Student: What are the two sequences?

Tutor: The target, a DUF664 domain-containing protein from Nannocystis, or possibly one domain of it: MAPRYRLFALLAETQPDGAALARRLTDLDAEALLELAADVVDASADVRSSWEGPLDASGKYYWSEDSTEDLTGWIVAQGEAFWRAAVGASDEQLMALAPEYHRERADGRSARWNGRTPHLGGLVHAAYTARFADVEDYFDGLARVLDARAGDHA

The starting 91-residue minibinder: NEEEIIEELIFSLERILFRIFRLILKLYRQKRGGKPLSKKYIRKVRELFEEFIELMEEFKKHAGPDSEPEYEFLYKMFKELERFFIKIINR

Predicted complex (target, then binder):
Amino acid sequence: MAPRYRLFALLAETQPDGAALARRLTDLDAEALLELAADVVDASADVRSSWEGPLDASGKYYWSEDSTEDLTGWIVAQGEAFWRAAVGASDEQLMALAPEYHRERADGRSARWNGRTPHLGGLVHAAYTARFADVEDYFDGLARVLDARAGDHA
Amino acid sequence: NEEEIIEELIFSLERILFRIFRLILKLYRQKRGGKPLSKKYIRKVRELFEEFIELMEEFKKHAGPDSEPEYEFLYKMFKELERFFIKIINR
Repeated sequence: MAPRYRLFALLAETQPDGAALARRLTDLDAEALLELAADVVDASADVRSSWEGPLDASGKYYWSEDSTEDLTGWIVAQGEAFWRAAVGASDEQLMALAPEYHRERADGRSARWNGRTPHLGGLVHAAYTARFADVEDYFDGLARVLDARAGDHA
Repeated sequence: NEEEIIEELIFSLERILFRIFRLILKLYRQKRGGKPLSKKYIRKVRELFEEFIELMEEFKKHAGPDSEPEYEFLYKMFKELERFFIKIINR
């Protein structure tokens, strides 16, 4: 079965080695990098595009939209199987992932990568800017790719 | 531990850039849709720009000559974001 996003094939080929992932990105052309960046954006949005609210019935802990975006990016980077489970998950089930995410932020140890979970958006952006910044502004290119995808949904 | 501090700063700086990009993309989509731009998103982008600069100043305190290319590269990525944001809010 082909993955929903080509990004996940790249993760499967490189996990748990973040340095291998970074090296693979240096082999890709500008359009391939922009497509991967768009995959990160779309896969994250598939989990949750925006969300904030109380973490539980007590209302003692509040989950912000910024925290949601950080968590969804982290979820995508765990790989396709983890991401698929999260797409179908309730708000409560997603919040149950927060302790693992926060523990990794504190100690730098991922369950699924050597060291930290890679910051996928940052890695793709950096790989693009290193070689293609003079060809097309990264964000102009990414917006163009995302707009094309939105037009294809018609 | 200077290397660990620098690694953590780079990770944080990259995370902030991605957060800024997501907000700017939402603003871009509002603009393309003929909708008013969210003042909440604009304010948050400006707050994150300030946070990025503060962390870049912290990075510079710990960076030696070997880290100068990384500083310049992160700053280049930030300027790309800033240019895109300005295009959106000013037309």

Student: Where do they meet?

Tutor: Mainly on target helices. The site includes nonpolar V41, A126, F139, L142 and A143, acidic E65, D66, E69, D70, D140 and D147, and R105 with loop residues R116 and H119. Binder helices 1 and 3 make most contacts, and helix 2 adds salt bridges. All structures and outcomes here are computed, with no experimental test.

Student: What does F to L at position 84 do to the binder?

Tutor: It is predicted to destabilize the complex. F84, in helix 3, rests against target F139. Leucine yields no reliable pose, so a need for the ring is only an inference.

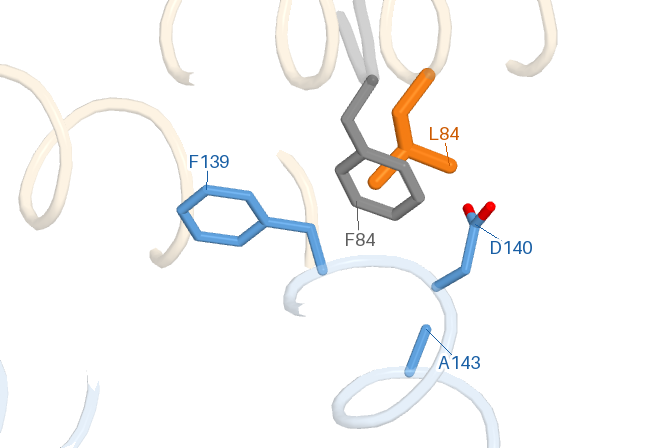
F to L at position 84 near target F139, D140 and A143, with the old side chain gray, the new orange and target residues blue. These views use one predicted model apiece and draw its polar contacts as dashes; the text goes by what most predictions agree on, which may be fewer bonds.

Student: And E to F at position 8?

Tutor: Predicted binding is essentially unchanged. Helix 1 trades a salt bridge with target R116 for a glancing contact, so that bridge seems dispensable.

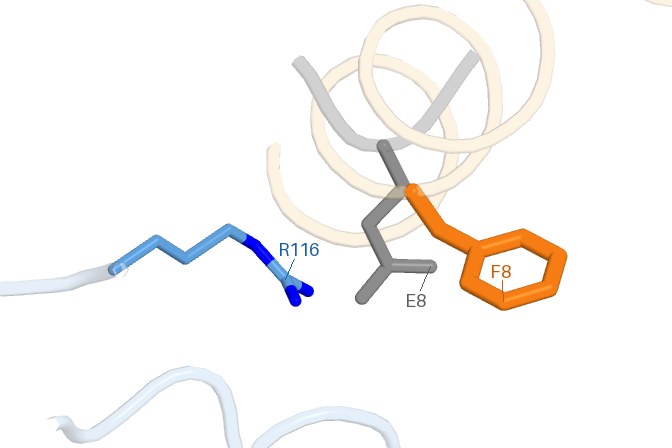
E to F at position 8, beside target R116.

Student: What about R to Y at position 19, K to Y at 76, M to T at 77 and K to T at 87?

Tutor: Together they leave predicted binding about level. Y19 gains a hydrogen bond to target D70, and Y76 keeps the contact with target T129. However, T77 loses target A126, and T87 gives up the salt bridge to target D140. Gains and losses may cancel.

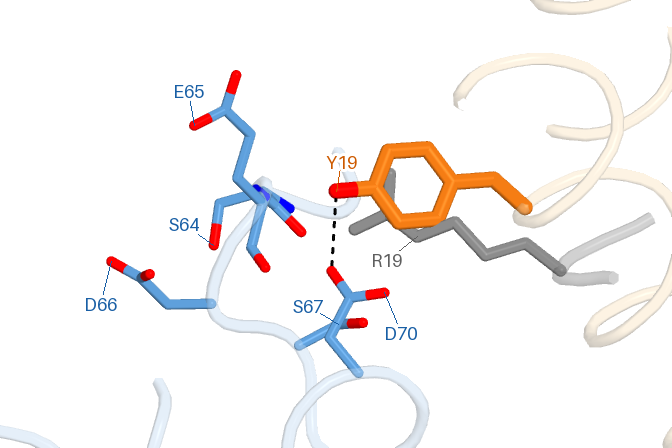
R to Y at position 19, near target D66, S67 and D70.

Student: F to L at position 21, Y to N at 41 and L to F at 81?

Tutor: That design is inferior by the score, with an uncertain pose. Originally F21 packs against target V41, F139 and L142, L81 also meets F139, and helix 2's Y41 grazes target E65. Disturbed nonpolar packing is plausible, but no single edit can be blamed.

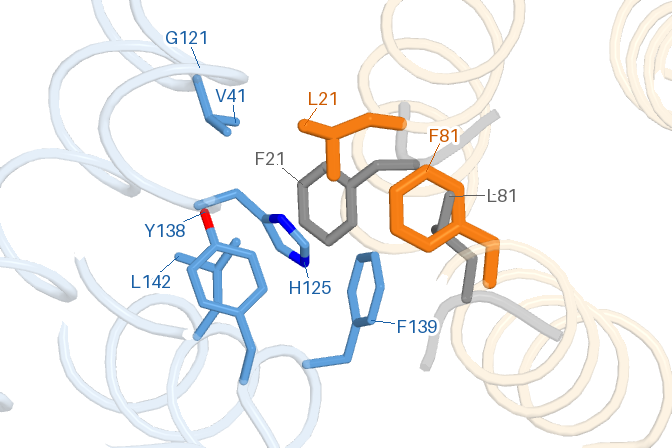
F to L at position 21 and L to F at 81, near target V41, F139 and L142.

Student: R to Q at position 15?

Tutor: Predicted binding is improved, making this the current lead. R15, in helix 1, forms a salt bridge with target D70 but sits near the target's positive R105. Neutral glutamine still touches D70, and removing the repulsion probably outweighs losing the bridge.

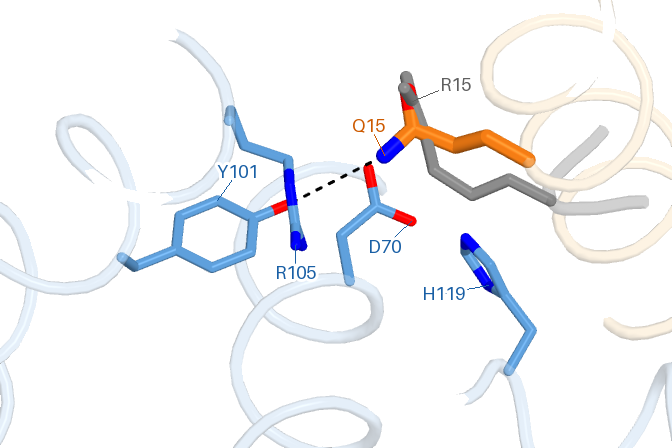
R to Q at position 15, among target D70, Y101, R105 and H119.

Student: R to K at position 19?

Tutor: Predicted binding holds steady. Arginine packs against target D66 and pairs with D70, while lysine only brushes them. Despite that, the loss appears to cost little.

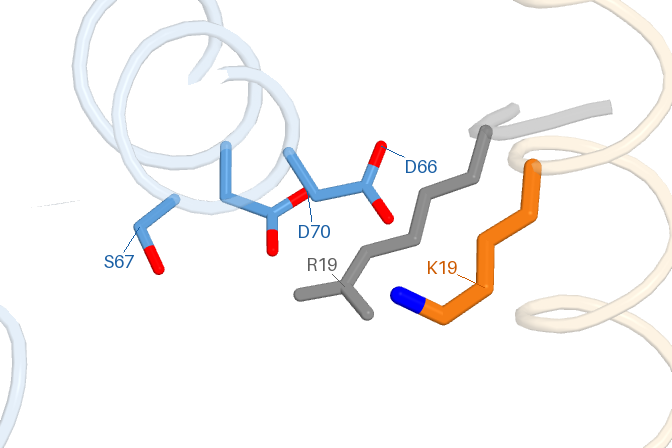
R to K at position 19, beside target D66, S67 and D70.

Student: F to D at position 11?

Tutor: This is inferior to the current lead by the score. F11 lies against target R105 and R116. An acid could pair with them, but here D11 scarcely reaches R116, and binder Q15 and R19 lose packing too. Packing seems to be surrendered without a salt bridge in return.

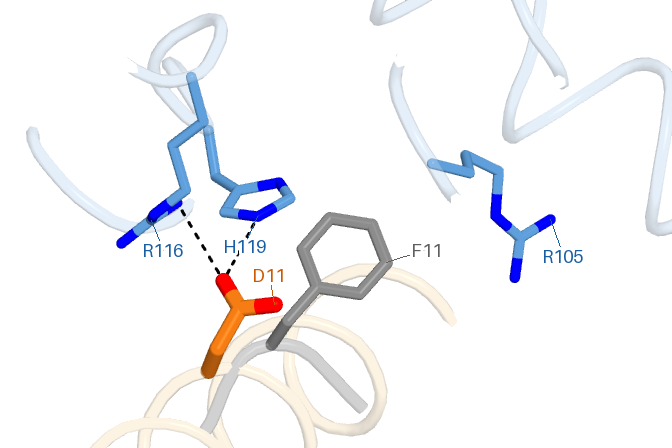
F to D at position 11, near target R105, R116 and H119.

Student: E to A at position 8, E to D at 14, Y to W at 41 and M to I at 77?

Tutor: Predicted binding is sharply reduced, and no dependable pose emerges. In the current lead, E8 pairs with target R116, E14 skims H119, Y41 hydrogen-bonds to E65, and M77 packs against H125 and A126. Which edit matters is unresolved.

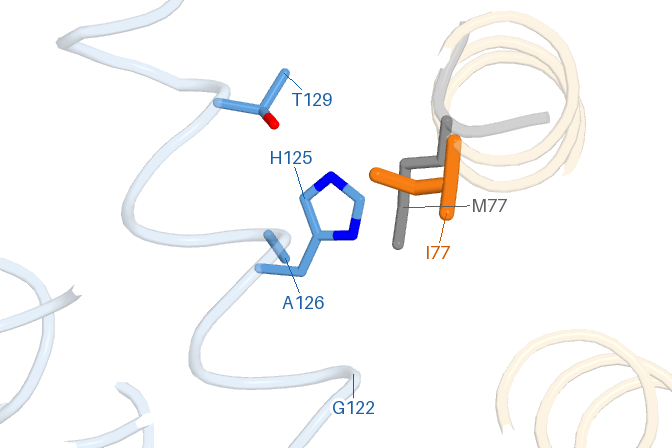
M to I at position 77, near target H125, A126 and T129.

Student: L to G at position 81?

Tutor: It is predicted to stabilize the complex greatly, and becomes the current lead. Glycine nearly abandons leucine's contact with target F139, while binder F21 gains target H125 and binder E80 gains target T129. The helices may settle differently, but other contacts vanish and glycine usually weakens helices, so the size of the gain is unexplained.

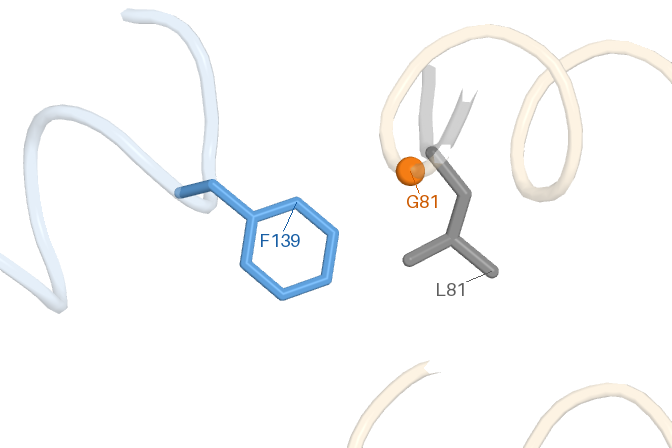
L to G at position 81, beside target F139.

Student: What does R to K at position 19 do in this background?

Tutor: Again, predicted binding hardly moves. Lysine loses the salt bridge to target D70 but also escapes the like charge of target R105, perhaps an even trade.

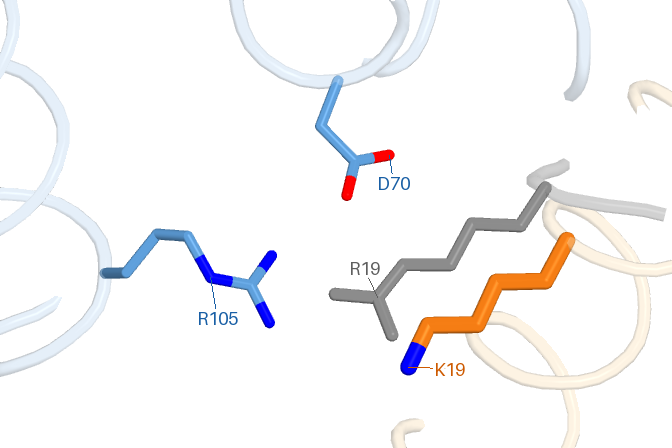
R to K at position 19, near target D70 and R105.

Student: R to Y at position 19, F to E at 21 and F to L at 73?

Tutor: The set makes no real difference to predicted binding. Y19 drops the bridge to target D70, and L73 keeps target T129 and A130 but loses A126. E21 still packs against target F139 and hydrogen-bonds to H125, which may offset losing the ring.

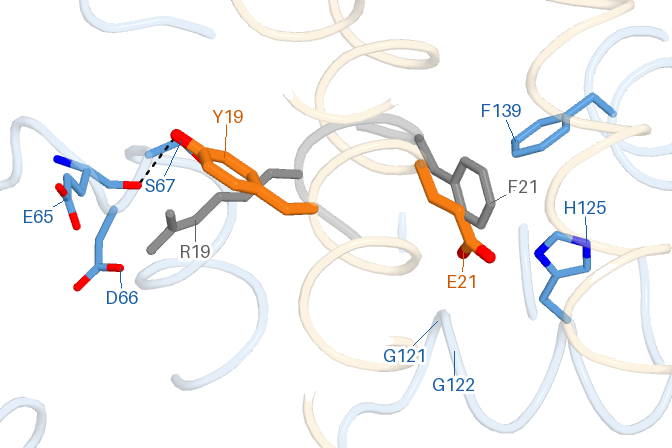
F to E at position 21 and R to Y at 19, near target D66, H125 and F139.

Student: F to D at position 11, Q to G at 15 and R to K at 32?

Tutor: Predicted binding is about the same. Neither D11 nor G15 holds a lasting contact, whereas F11 leans on target R116 in the current lead. K32 preserves the salt bridge to target D147, so either positive side chain seems to serve.

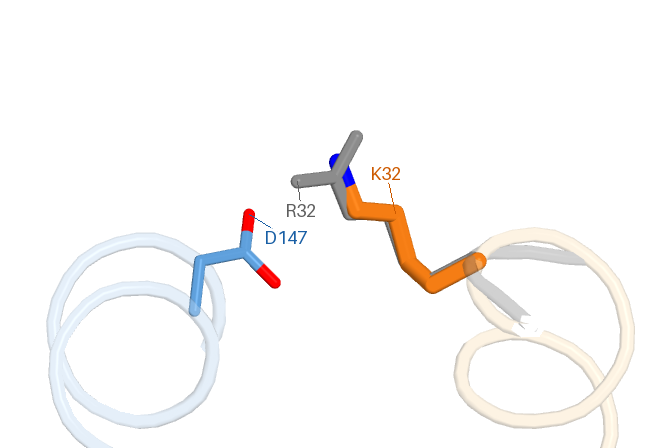
R to K at position 32, beside target D147.

Student: E to A at position 8, F to D at 11, L to N at 23 and Y to V at 28?

Tutor: This combination is superior by the score and becomes the current lead. D11 now forms salt bridges with target R105 and R116, and N23 hydrogen-bonds to target D66, where leucine has no steady partner. V28 loses the hydrogen bond to target D147 but packs against F139 and A143. Position 8 stays disengaged. The new polar pairs may help, though no edit is isolated and D11 evidently depends on context.

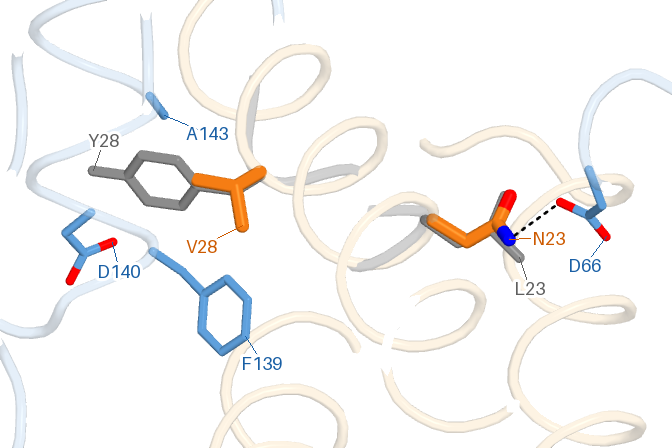
Y to V at position 28 and L to N at 23, near target D66, F139 and A143, with the old binder laid onto the new pose.

Student: G back to L at position 81?

Tutor: Predicted binding is roughly unchanged. Leucine regains target F139 and binder F21 gains target Y138 and L142, while binder V28 and F73 lose contacts. Glycine's earlier advantage apparently depends on the surrounding sequence.

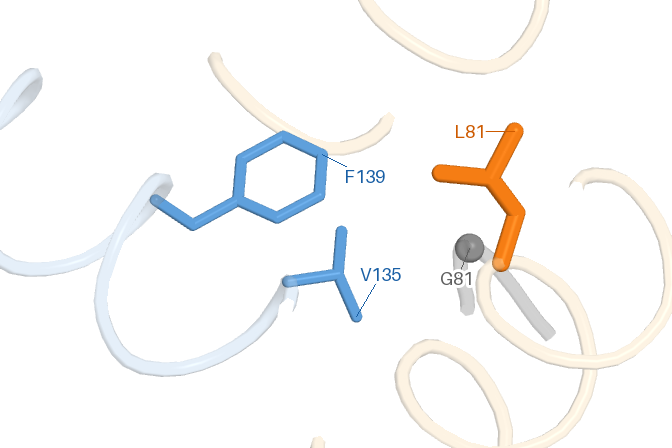
G to L at position 81, near target V135 and F139.

Student: F to Y at position 84?

Tutor: By the score, it is on a par with the current lead. Both rings pack against target D137, F139 and D140, and the added hydrogen bond to D140 brings no evident benefit. With leucine's result, this suggests the ring is what counts.

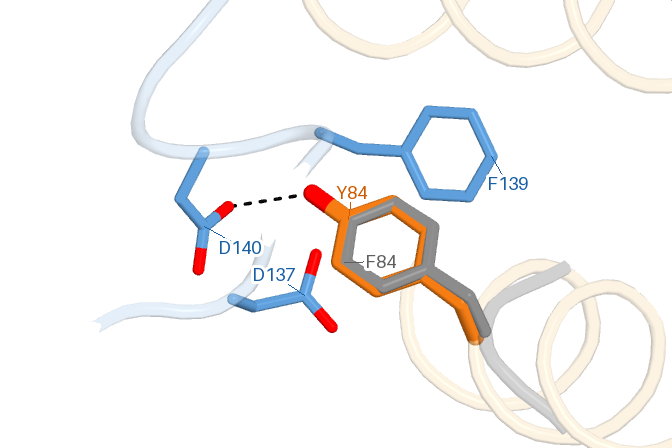
F to Y at position 84, against target D137, F139 and D140.

Student: Q to G at position 15 on its own?

Tutor: Predicted binding barely shifts, although hydrogen bonds to target D70, Y101 and R105 all disappear. Glutamine's earlier benefit thus probably comes from removing arginine.

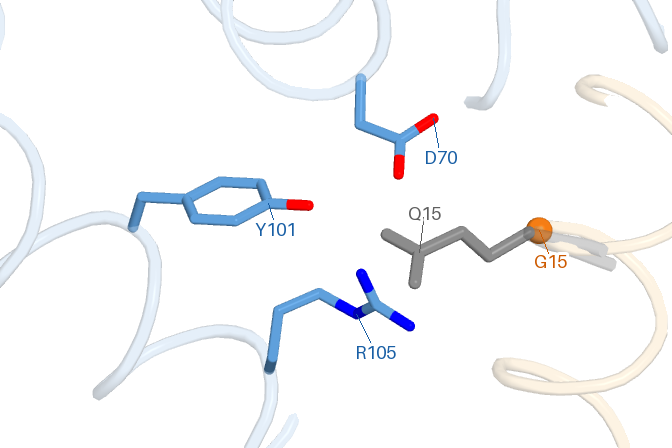
Q to G at position 15, near target D70, Y101 and R105.

Student: E to M at position 7?

Tutor: There is no appreciable change in predicted binding. E7 only grazes target R116 and methionine finds no stable partner, so this position looks peripheral.

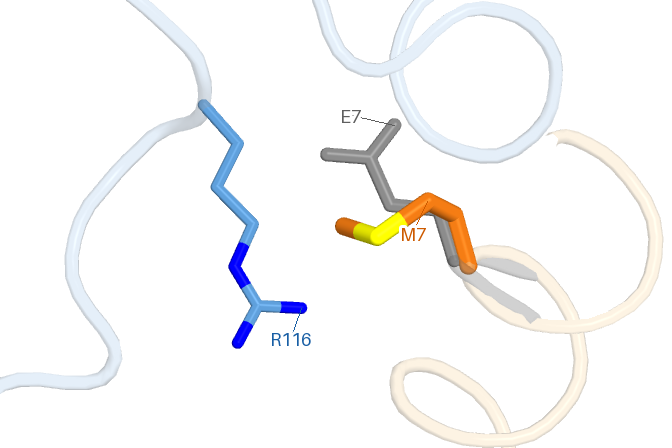
E to M at position 7, near target R116.

Student: F to Q at position 18, V to Y at 28 and G to L at 81?

Tutor: Together they are predicted to stabilize the complex and are carried forward. F18 packs against target H119 and G122, whereas Q18 touches G121 and hydrogen-bonds to G122's backbone. Y28 keeps valine's contacts and adds a hydrogen bond to target D140, and L81 packs against target H125 and F139. Leucine alone is neutral, so the gain likely involves Q18, Y28 or the combination.

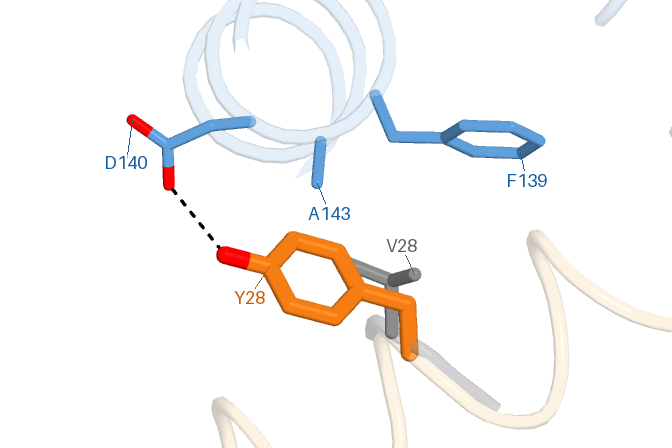
V to Y at position 28, against target F139, D140 and A143.

Student: Which design is best overall?

Tutor: That one, which is far superior to the start by the score and has a confidently predicted interface: NEEEIIEALIDSLEQILQRIFRNILKLYRQKRGGKPLSKKYIRKVRELFEEFIELMEEFKKHAGPDSEPEYEFLYKMFKELERFFIKIINR

It keeps A8, D11, Q15, Q18 and N23, while positions 28 and 81 return to their starting residues.

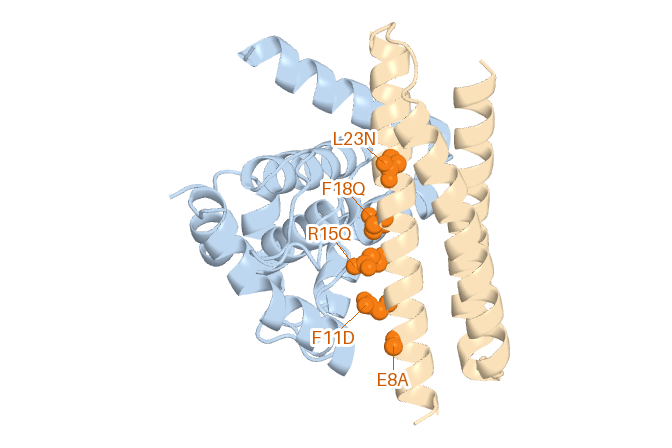
The whole final complex, target pale blue and binder pale orange, with side chains that differ from the start as orange spheres.

Student: So what does this target want from a binder?

Tutor: The predictions favor nonpolar packing around target F139, supplied by binder F21, I24, L25, Y28, L81 and an aromatic ring at 84, with M77 against target H125 and A126. Positions 21, 28 and 81 accept alternatives in some backgrounds.

Around that core, the favored design matches charges. Binder R22, K26, K40 and K44 pair with the target's acidic E65, D66, E69 and D70 patch, and binder R29 and R32 with target D147, though most of these are not varied individually. Binder Q18 and N23 add hydrogen bonds, and an acid at 11 seems useful only when it reaches target R105 and R116.

The predictions favor a neutral residue at 15 and leave latitude at 7, 8 and 19. They argue against arginine at 15, leucine at 84, and assuming that an extra hydrogen bond always helps.